Designing a minibinder for a Pseudoteredinibacter NlpC/P60 protein

This site on an NlpC/P60 domain-containing protein from Pseudoteredinibacter mixes hydrophobic side chains with charges and exposed loop backbone. A binder must cover the greasy parts without stranding polar groups away from water. All structures here are model-generated, and the binding effects are predicted from them, not measured.

Target: MLLRKQLESISQAYPRHQQWAYLERLAQYNEHNIRPVADPWPEHNYTCLVFALGLTNSRVYQQIVTRNEDVFAGPEFALFLISQGALKSVNKPQCGDLVLYSTSHERHYEICHAGLVEEDGKIISKWGLGGLWQHETFELPANYGKHTSYYAATDPERILNWFLKFARSRGADNARPRFKIEDIREA

Starting binder: SLREEVLEIFEEFIMQLKLLYVNFRNVPGPTPQDIEYFIEQFRSITRQFIEEMESVIREDLQQ

Co-folded model of the target and the binder:
């Protein structure tokens, strides 16, 4: 847990583009196996669940979330997928499977983070607007949760179809993009 | 055509700015460091747009 608290401090205290240098320096004092992954997309284009669900490069997804303030592929979408049976739980994850990180706080379950399982059992995950990292299962900030659950890899096209359903349930028109007054005021 | 290339560059520029905003508002925060990050990314996106536009126009003028 000491490492995870240090990672939390780095993730919260330093500019996101500088965090790799601090992680590298940390390795001199506390061993870890966190390594940068070459990011194929600009860091600002996606977050952890967007990456893990294969939505990062979907133009349709991008058009929906940039035009509908209340619609995003975040924790609520992940819970929606689970509630609809769209994600198949697995006990022994394989390469390409989804990992969700969570915590229980009082009377509810909270999804805090997400990543993809690699061949050697390591995780690739996106840390907010920061870097894309390869790490052991719990080599990540303490506030990213203390429980894991795994789900079989799901075709990103199917995920996108579920996202369209999710967007409709929240009042978004996926066939005709539109703006709400709230979207204009916040931009 | 030049027109098509210019439109594509401009559309991508706008999409990148919108994605920056959307993703910024969907992470916990903002801290002062998050605001600095947003401004730096805004500058980077704008610089890339200008460089791509200049490249396309310069290439067209040389033909």
């Amino acid at each position: 847990m000491l490492l995870r608290k240090q990672l939390e401090s780095i993730s919260q205290a330093y500019p996101r583009h500088q965090q790799w240098a601090y992680l590298e320096r940390l390795a001199q004092y506390n061993e870890h196996n966190i390594r940068p992954v070459a990011d194929p997309w600009p860091e600002h284009n996606y977050t952890c669940l967007v990456f893990a669900l294969g939505l990062t490069n979907s133009r349709v997804y991008q058009q929906i979330v940039t035009r509908n303030e209340d619609v995003f592929a975040g924790p609520e979408f992940a819970l929606f997928l689970i509630s609809q049976g769209a994600l198949k739980s697995v006990n022994k994850p394989q390469c390409g499977d989804l990992v969700l990180y969570s915590t229980s706080h009082e009377r509810h379950y909270e999804i805090c983070h997400a990543g993809l399982v690699e061949e050697d059992g390591k995780i690739i995950s996106k840390w907010g607007l920061g870097g894309l990292w390869q790490h052991e299962t719990f080599e990540l900030p303490a506030n990213y949760g203390k429980h894991t659950s795994y789900y079989a890899a799901t075709d990103p096209e199917r995920i996108l179809n579920w996202f369209l359903k999710f967007a409709r349930s929240r009042g978004a028109d996926n066939a005709r993009p539109r703006f709400k007054i709230e979207d204009i005021r916040e931009a | 055509s030049l027109r098509e290339e210019v439109l594509e560059i401009f559309e991508e520029f706008i999409m990148q700015l919108k994605l920056l905003y959307v993703n910024f508002r969907n992470v916990p925060g903002p801290t002062p460091q998050d605001i600095e990050y947003f401004i730096e990314q805004f500058r980077s996106i704008t610089r890339q747009f200008i460089e791509e536009m200049e490249s396309v126009i310069r290439e067209d003028l040389q033909q």

The first mutant puts tyrosine in place of Val22, which touches target Val65, Thr66 and Phe72 from helix 1, and tryptophan in place of Asp34, which pairs with target Arg16 from helix 2. These changes are predicted to be detrimental to binding. Trp34 reaches the target's Gln12 backbone, but probably cannot repay the lost salt bridge and valine packing.

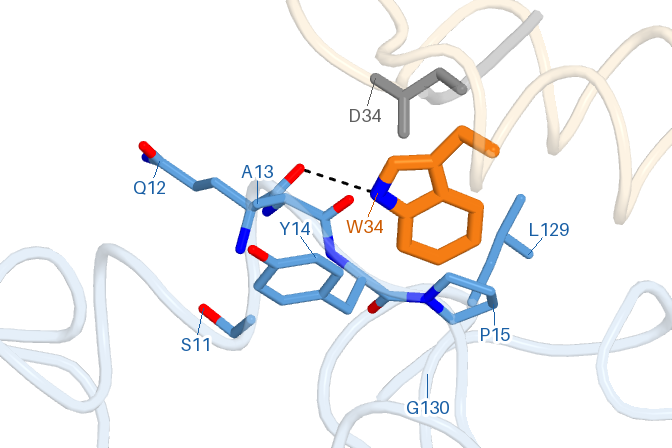
Tryptophan (orange) in place of Asp34 (gray), with target Gln12, Tyr14 and Pro15 (blue). Throughout, dashed lines are the polar contacts of just the one model drawn; only those that persist from model to model count as bonds in the text.

Along helix 1, aspartate replaces Glu12 and leucine Met15, both contacting target Arg59, while phenylalanines replace Val22 and Asn23, which hydrogen-bonds to the backbone of target His44 and Asn45. Predicted affinity falls sharply. No reliable binding mode emerges, perhaps because the adjacent rings crowd the interface.

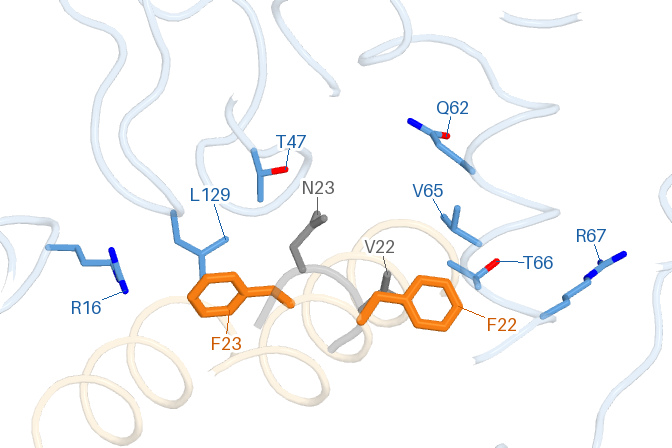
Phenylalanines in place of Val22 and Asn23, overlaid on the earlier pose, near target Thr47, Val65 and Thr66.

With histidine in place of Gln16, a hydrogen-bond partner of target His44, and tryptophan in place of Asn23, modelled binding declines steeply. The placement is uncertain, though losing asparagine's backbone bonds is a plausible cause.

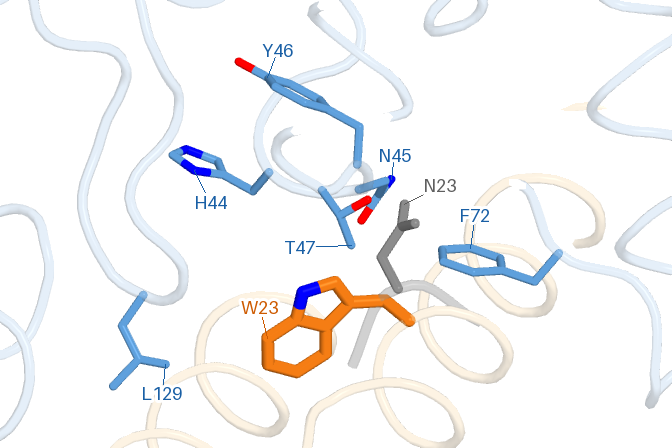
Tryptophan in place of Asn23, with target His44, Asn45 and Tyr46.

Arginines now replace Gln16 and Leu19, which rests on target Gln62 and Thr66. Leucine replaces Phe24 and aspartate Asn26, which touch target Leu129 and Phe72 respectively. According to the model, binding decreases greatly. Without a dependable complex, contacts cannot say why.

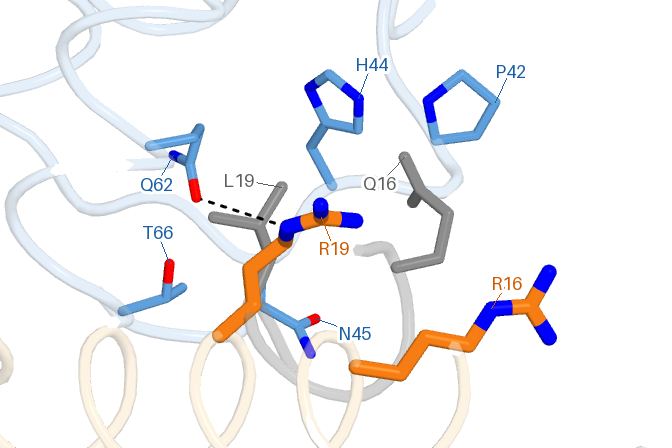
Arginines in place of Gln16 and Leu19, with target His44, Gln62 and Thr66.

Another mutant has arginine for Lys18, beside target Thr66, alanine for Leu20, against target His44, asparagine for the salt-bridging Asp34, and lysine for the unengaged Gln48. It is predicted to outperform the start and becomes the current lead. The binder shifts, with Asn34 bonding to the target's Gln12 backbone and Tyr37 meeting target Tyr14, Pro15 and His44. The smaller Ala20 may allow this reseating, but no change is isolated.

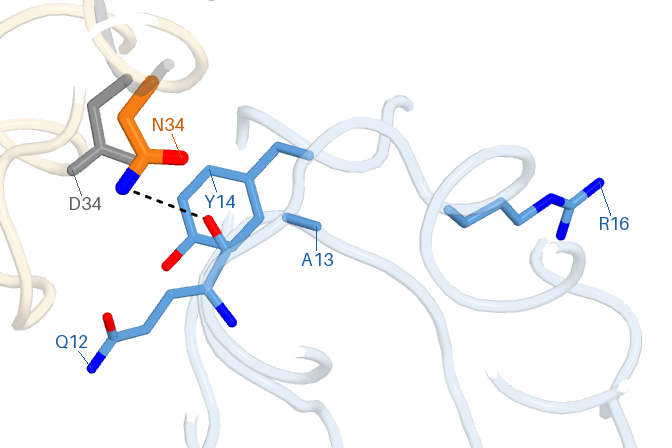
Asparagine in place of Asp34, with target Gln12, Tyr14 and Arg16.

Phenylalanine in place of Glu12, the partner of target Arg59, together with leucine in place of that repositioned Tyr37, is predicted to harm binding. Leu37 still touches target Tyr14 and Pro15, but Phe12 finds no lasting partner, which suggests the salt bridge is missed.

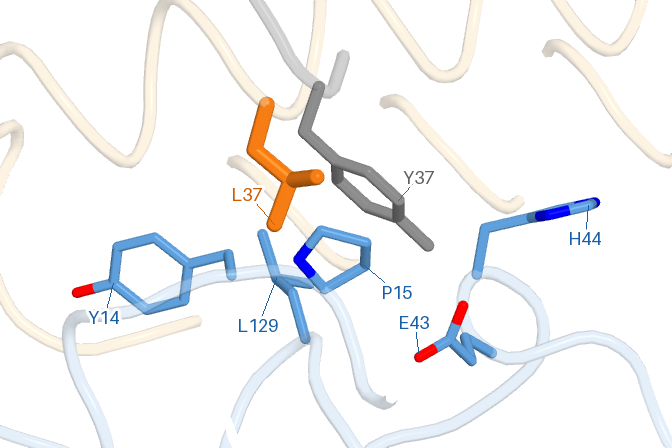
Leucine in place of Tyr37, with target Tyr14, Pro15 and Leu129.

Isoleucine replaces Val22, against target Val65 and Phe72, and leucine replaces the backbone-bonding Asn23. As a result, computed affinity drops sharply. Ile22 loses target Val65, and Leu23 merely leans on target His44 and Leu129. Leucine is roughly asparagine's size, so the missing amide may matter more than bulk.

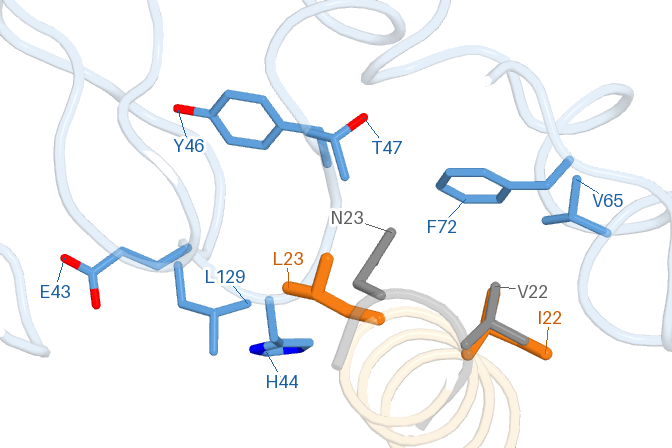
Isoleucine for Val22 and leucine for Asn23, with target His44, Val65 and Phe72.

When alanine replaces Val27, a loop residue covering target Gly128 and Leu129, and aspartate replaces Asn34, bonded to target Gln12, predicted binding declines. Ala27 reaches only Leu129 and Asp34 disengages, so either loss could contribute.

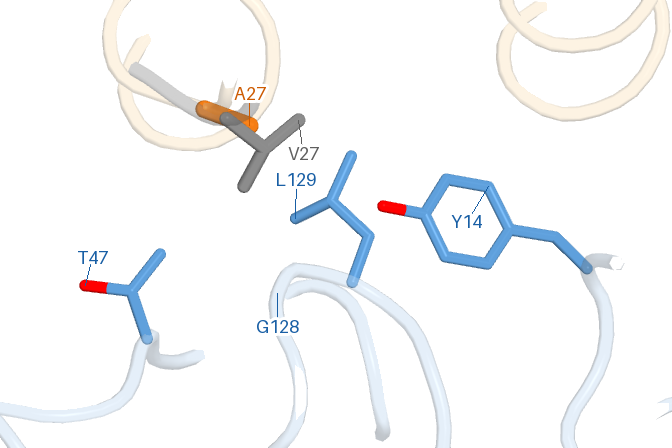
Alanine in place of Val27, with target Gly128 and Leu129.

Leucine replaces Met15, which lies along target Arg59, Gln62 and Thr66, and glycine replaces Gln33, currently without a stable partner on helix 2. The model predicts increased binding, and both changes join the current lead. The binder moves again, Leu15 adds target Gln63, and Gly33 bonds backbone to backbone with target Gln12. Having no side chain may permit that close approach.

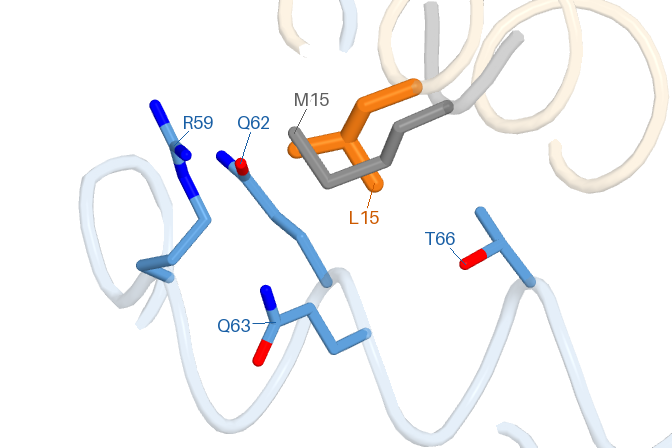
Leucine in place of Met15, with target Arg59, Gln62, Gln63 and Thr66.

Phenylalanine replaces Leu19 and tyrosine Asn23, both contacting target Asn45. Isoleucine replaces Glu40, which grazes target His17, and leucine replaces Lys48, now paired with target Glu43. This mutant is predicted to perform far worse than the current lead. Tyr23 touches Asn45 without hydrogen bonding, and the salt bridges to target Glu43 and Arg59 vanish. The larger rings may displace helix 1.

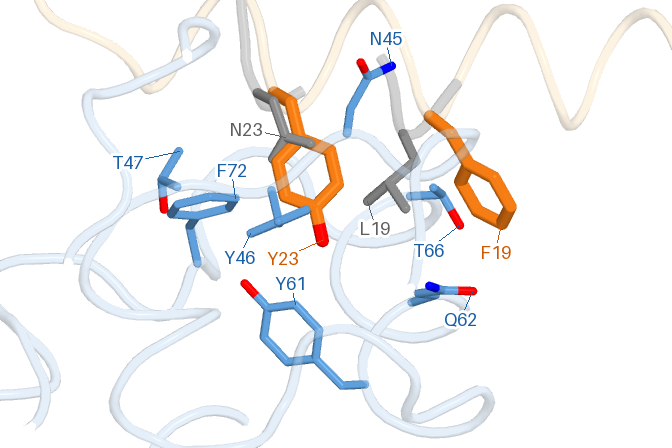
Phenylalanine for Leu19 and tyrosine for Asn23, with target Asn45, Gln62 and Phe72.

Threonine replaces Leu19 and leucine Val22, both against target Thr66, while tyrosines replace Asn26, on target Phe72, and Gly33, at target Gln12. The combination is predicted to be strongly detrimental. Thr19 loses Thr66, Leu22 loses Phe72 and Tyr33 loses the backbone bond, suggesting a poorer fit in several places.

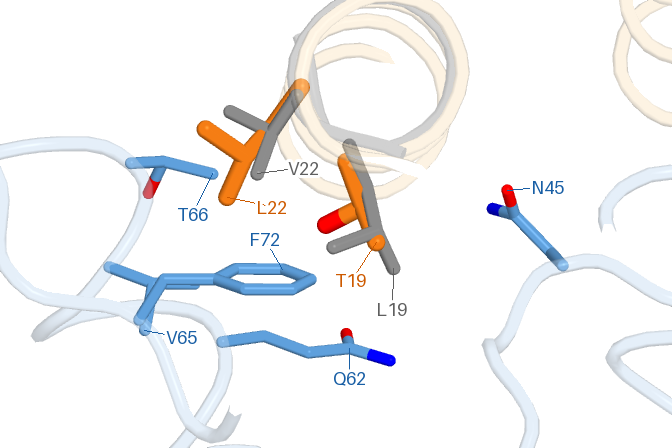
Threonine for Leu19 and leucine for Val22, with target Gln62, Thr66 and Phe72.

Aspartate replaces Glu12, at target Arg59, and histidine Asn26, at target Phe72. Asparagine replaces Tyr37, now against target Pro15, Arg16 and Leu129, and tyrosine replaces the unengaged Phe38. Predicted affinity increases, making this the current lead. Asp12 and His26 keep their partners, and Tyr38 just brushes Leu129. Asn37 preserves the packing while hydrogen-bonding to Arg16 and the backbones of Arg16 and Leu129, a likely but unisolated source of the gain.

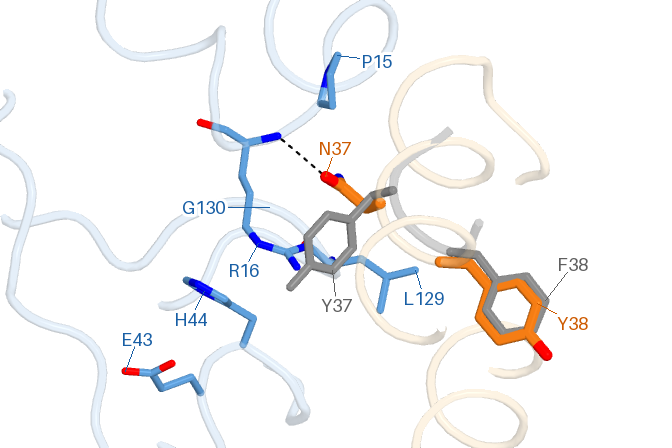
Asparagine for Tyr37 and tyrosine for Phe38, with target Pro15, Arg16 and Leu129.

When glutamate replaces Leu19, seated among target Asn45, Gln62 and Thr66, and tryptophan replaces Phe24, on target Leu129, modelled binding declines severely. Glu19 bonds to target His44 and Gln62, but binder Gln16 loses its hydrogen bonds and Trp24 scarcely reaches Leu129. Partly burying a charge probably adds to the cost.

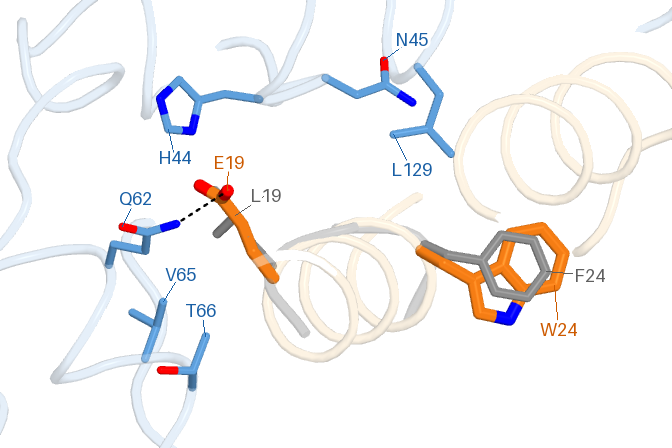
Glutamate for Leu19 and tryptophan for Phe24, with target His44, Gln62 and Leu129.

Lysine replaces Arg25, which skims target Glu69, and aspartate replaces the hydrogen-bonding Asn37. Valine replaces Gln41, bonded to the target's Glu43 backbone, and alanine replaces the unengaged Ser44. In the model, binding is about unchanged, so the current lead stays. Asp37 keeps the bond to the target's Arg16 backbone, and new packing against target Trp41 and Pro42 may offset the hydrogen bonds lost.

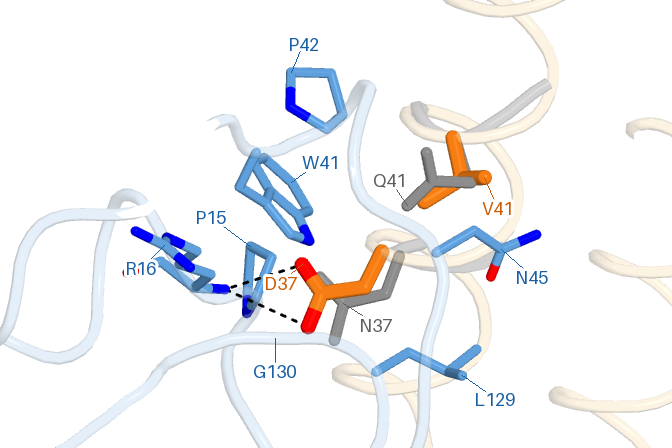
Aspartate for Asn37 and valine for Gln41, with target Arg16, Trp41 and Asn45.

Tryptophans replace Asp12 and Gln41, partners of target Arg59 and Glu43, while glutamines replace Leu19 and Gly33, at target Thr66 and Gln12 respectively. The mutant is expected to perform far worse than the current lead. It cannot be placed reliably, leaving the cause unresolved.

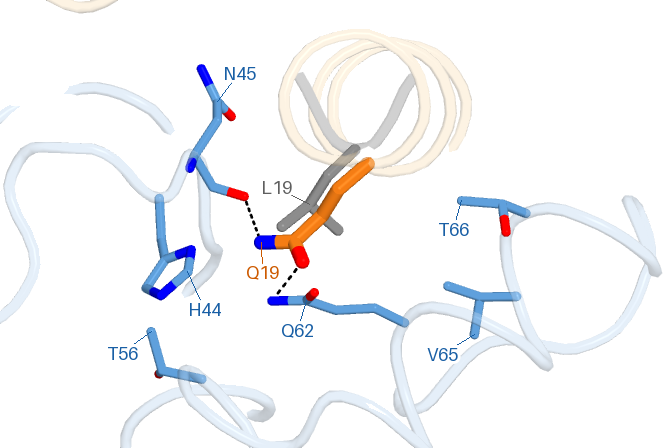
Glutamine in place of Leu19, with target Asn45, Gln62 and Thr66.

The best design, predicted to bind far better than the start, carries Asp12, Leu15, Arg18, Ala20, His26, Gly33, Asn34, Asn37, Tyr38 and Lys48.

Final binder: SLREEVLEIFEDFILQLRLAYVNFRHVPGPTPGNIENYIEQFRSITRKFIEEMESVIREDLQQ

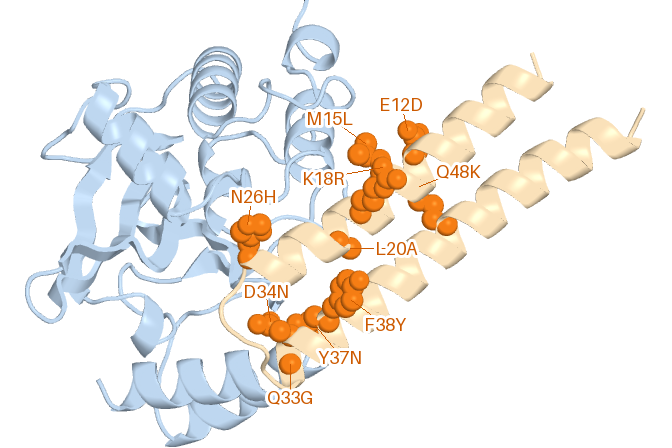
The final complex, with the target pale blue, the binder pale orange and changed side chains as orange spheres.

On helix 1, the predictions favor an acid at position 12 facing target Arg59, aliphatic Leu15, Leu19 and Val22 along the target helix bearing Thr66, and the amides of Gln16 and Asn23 at target Asn45. Binder Phe24 and Val27 cover target Leu129. On helix 2, they favor glycine at 33 and a small polar side chain at 37, both reaching target backbone. They argue against aromatic or greasy residues at 23, polar or aromatic ones at 19, and anything larger than valine at 22, although each preference is inferred from changes made in combination.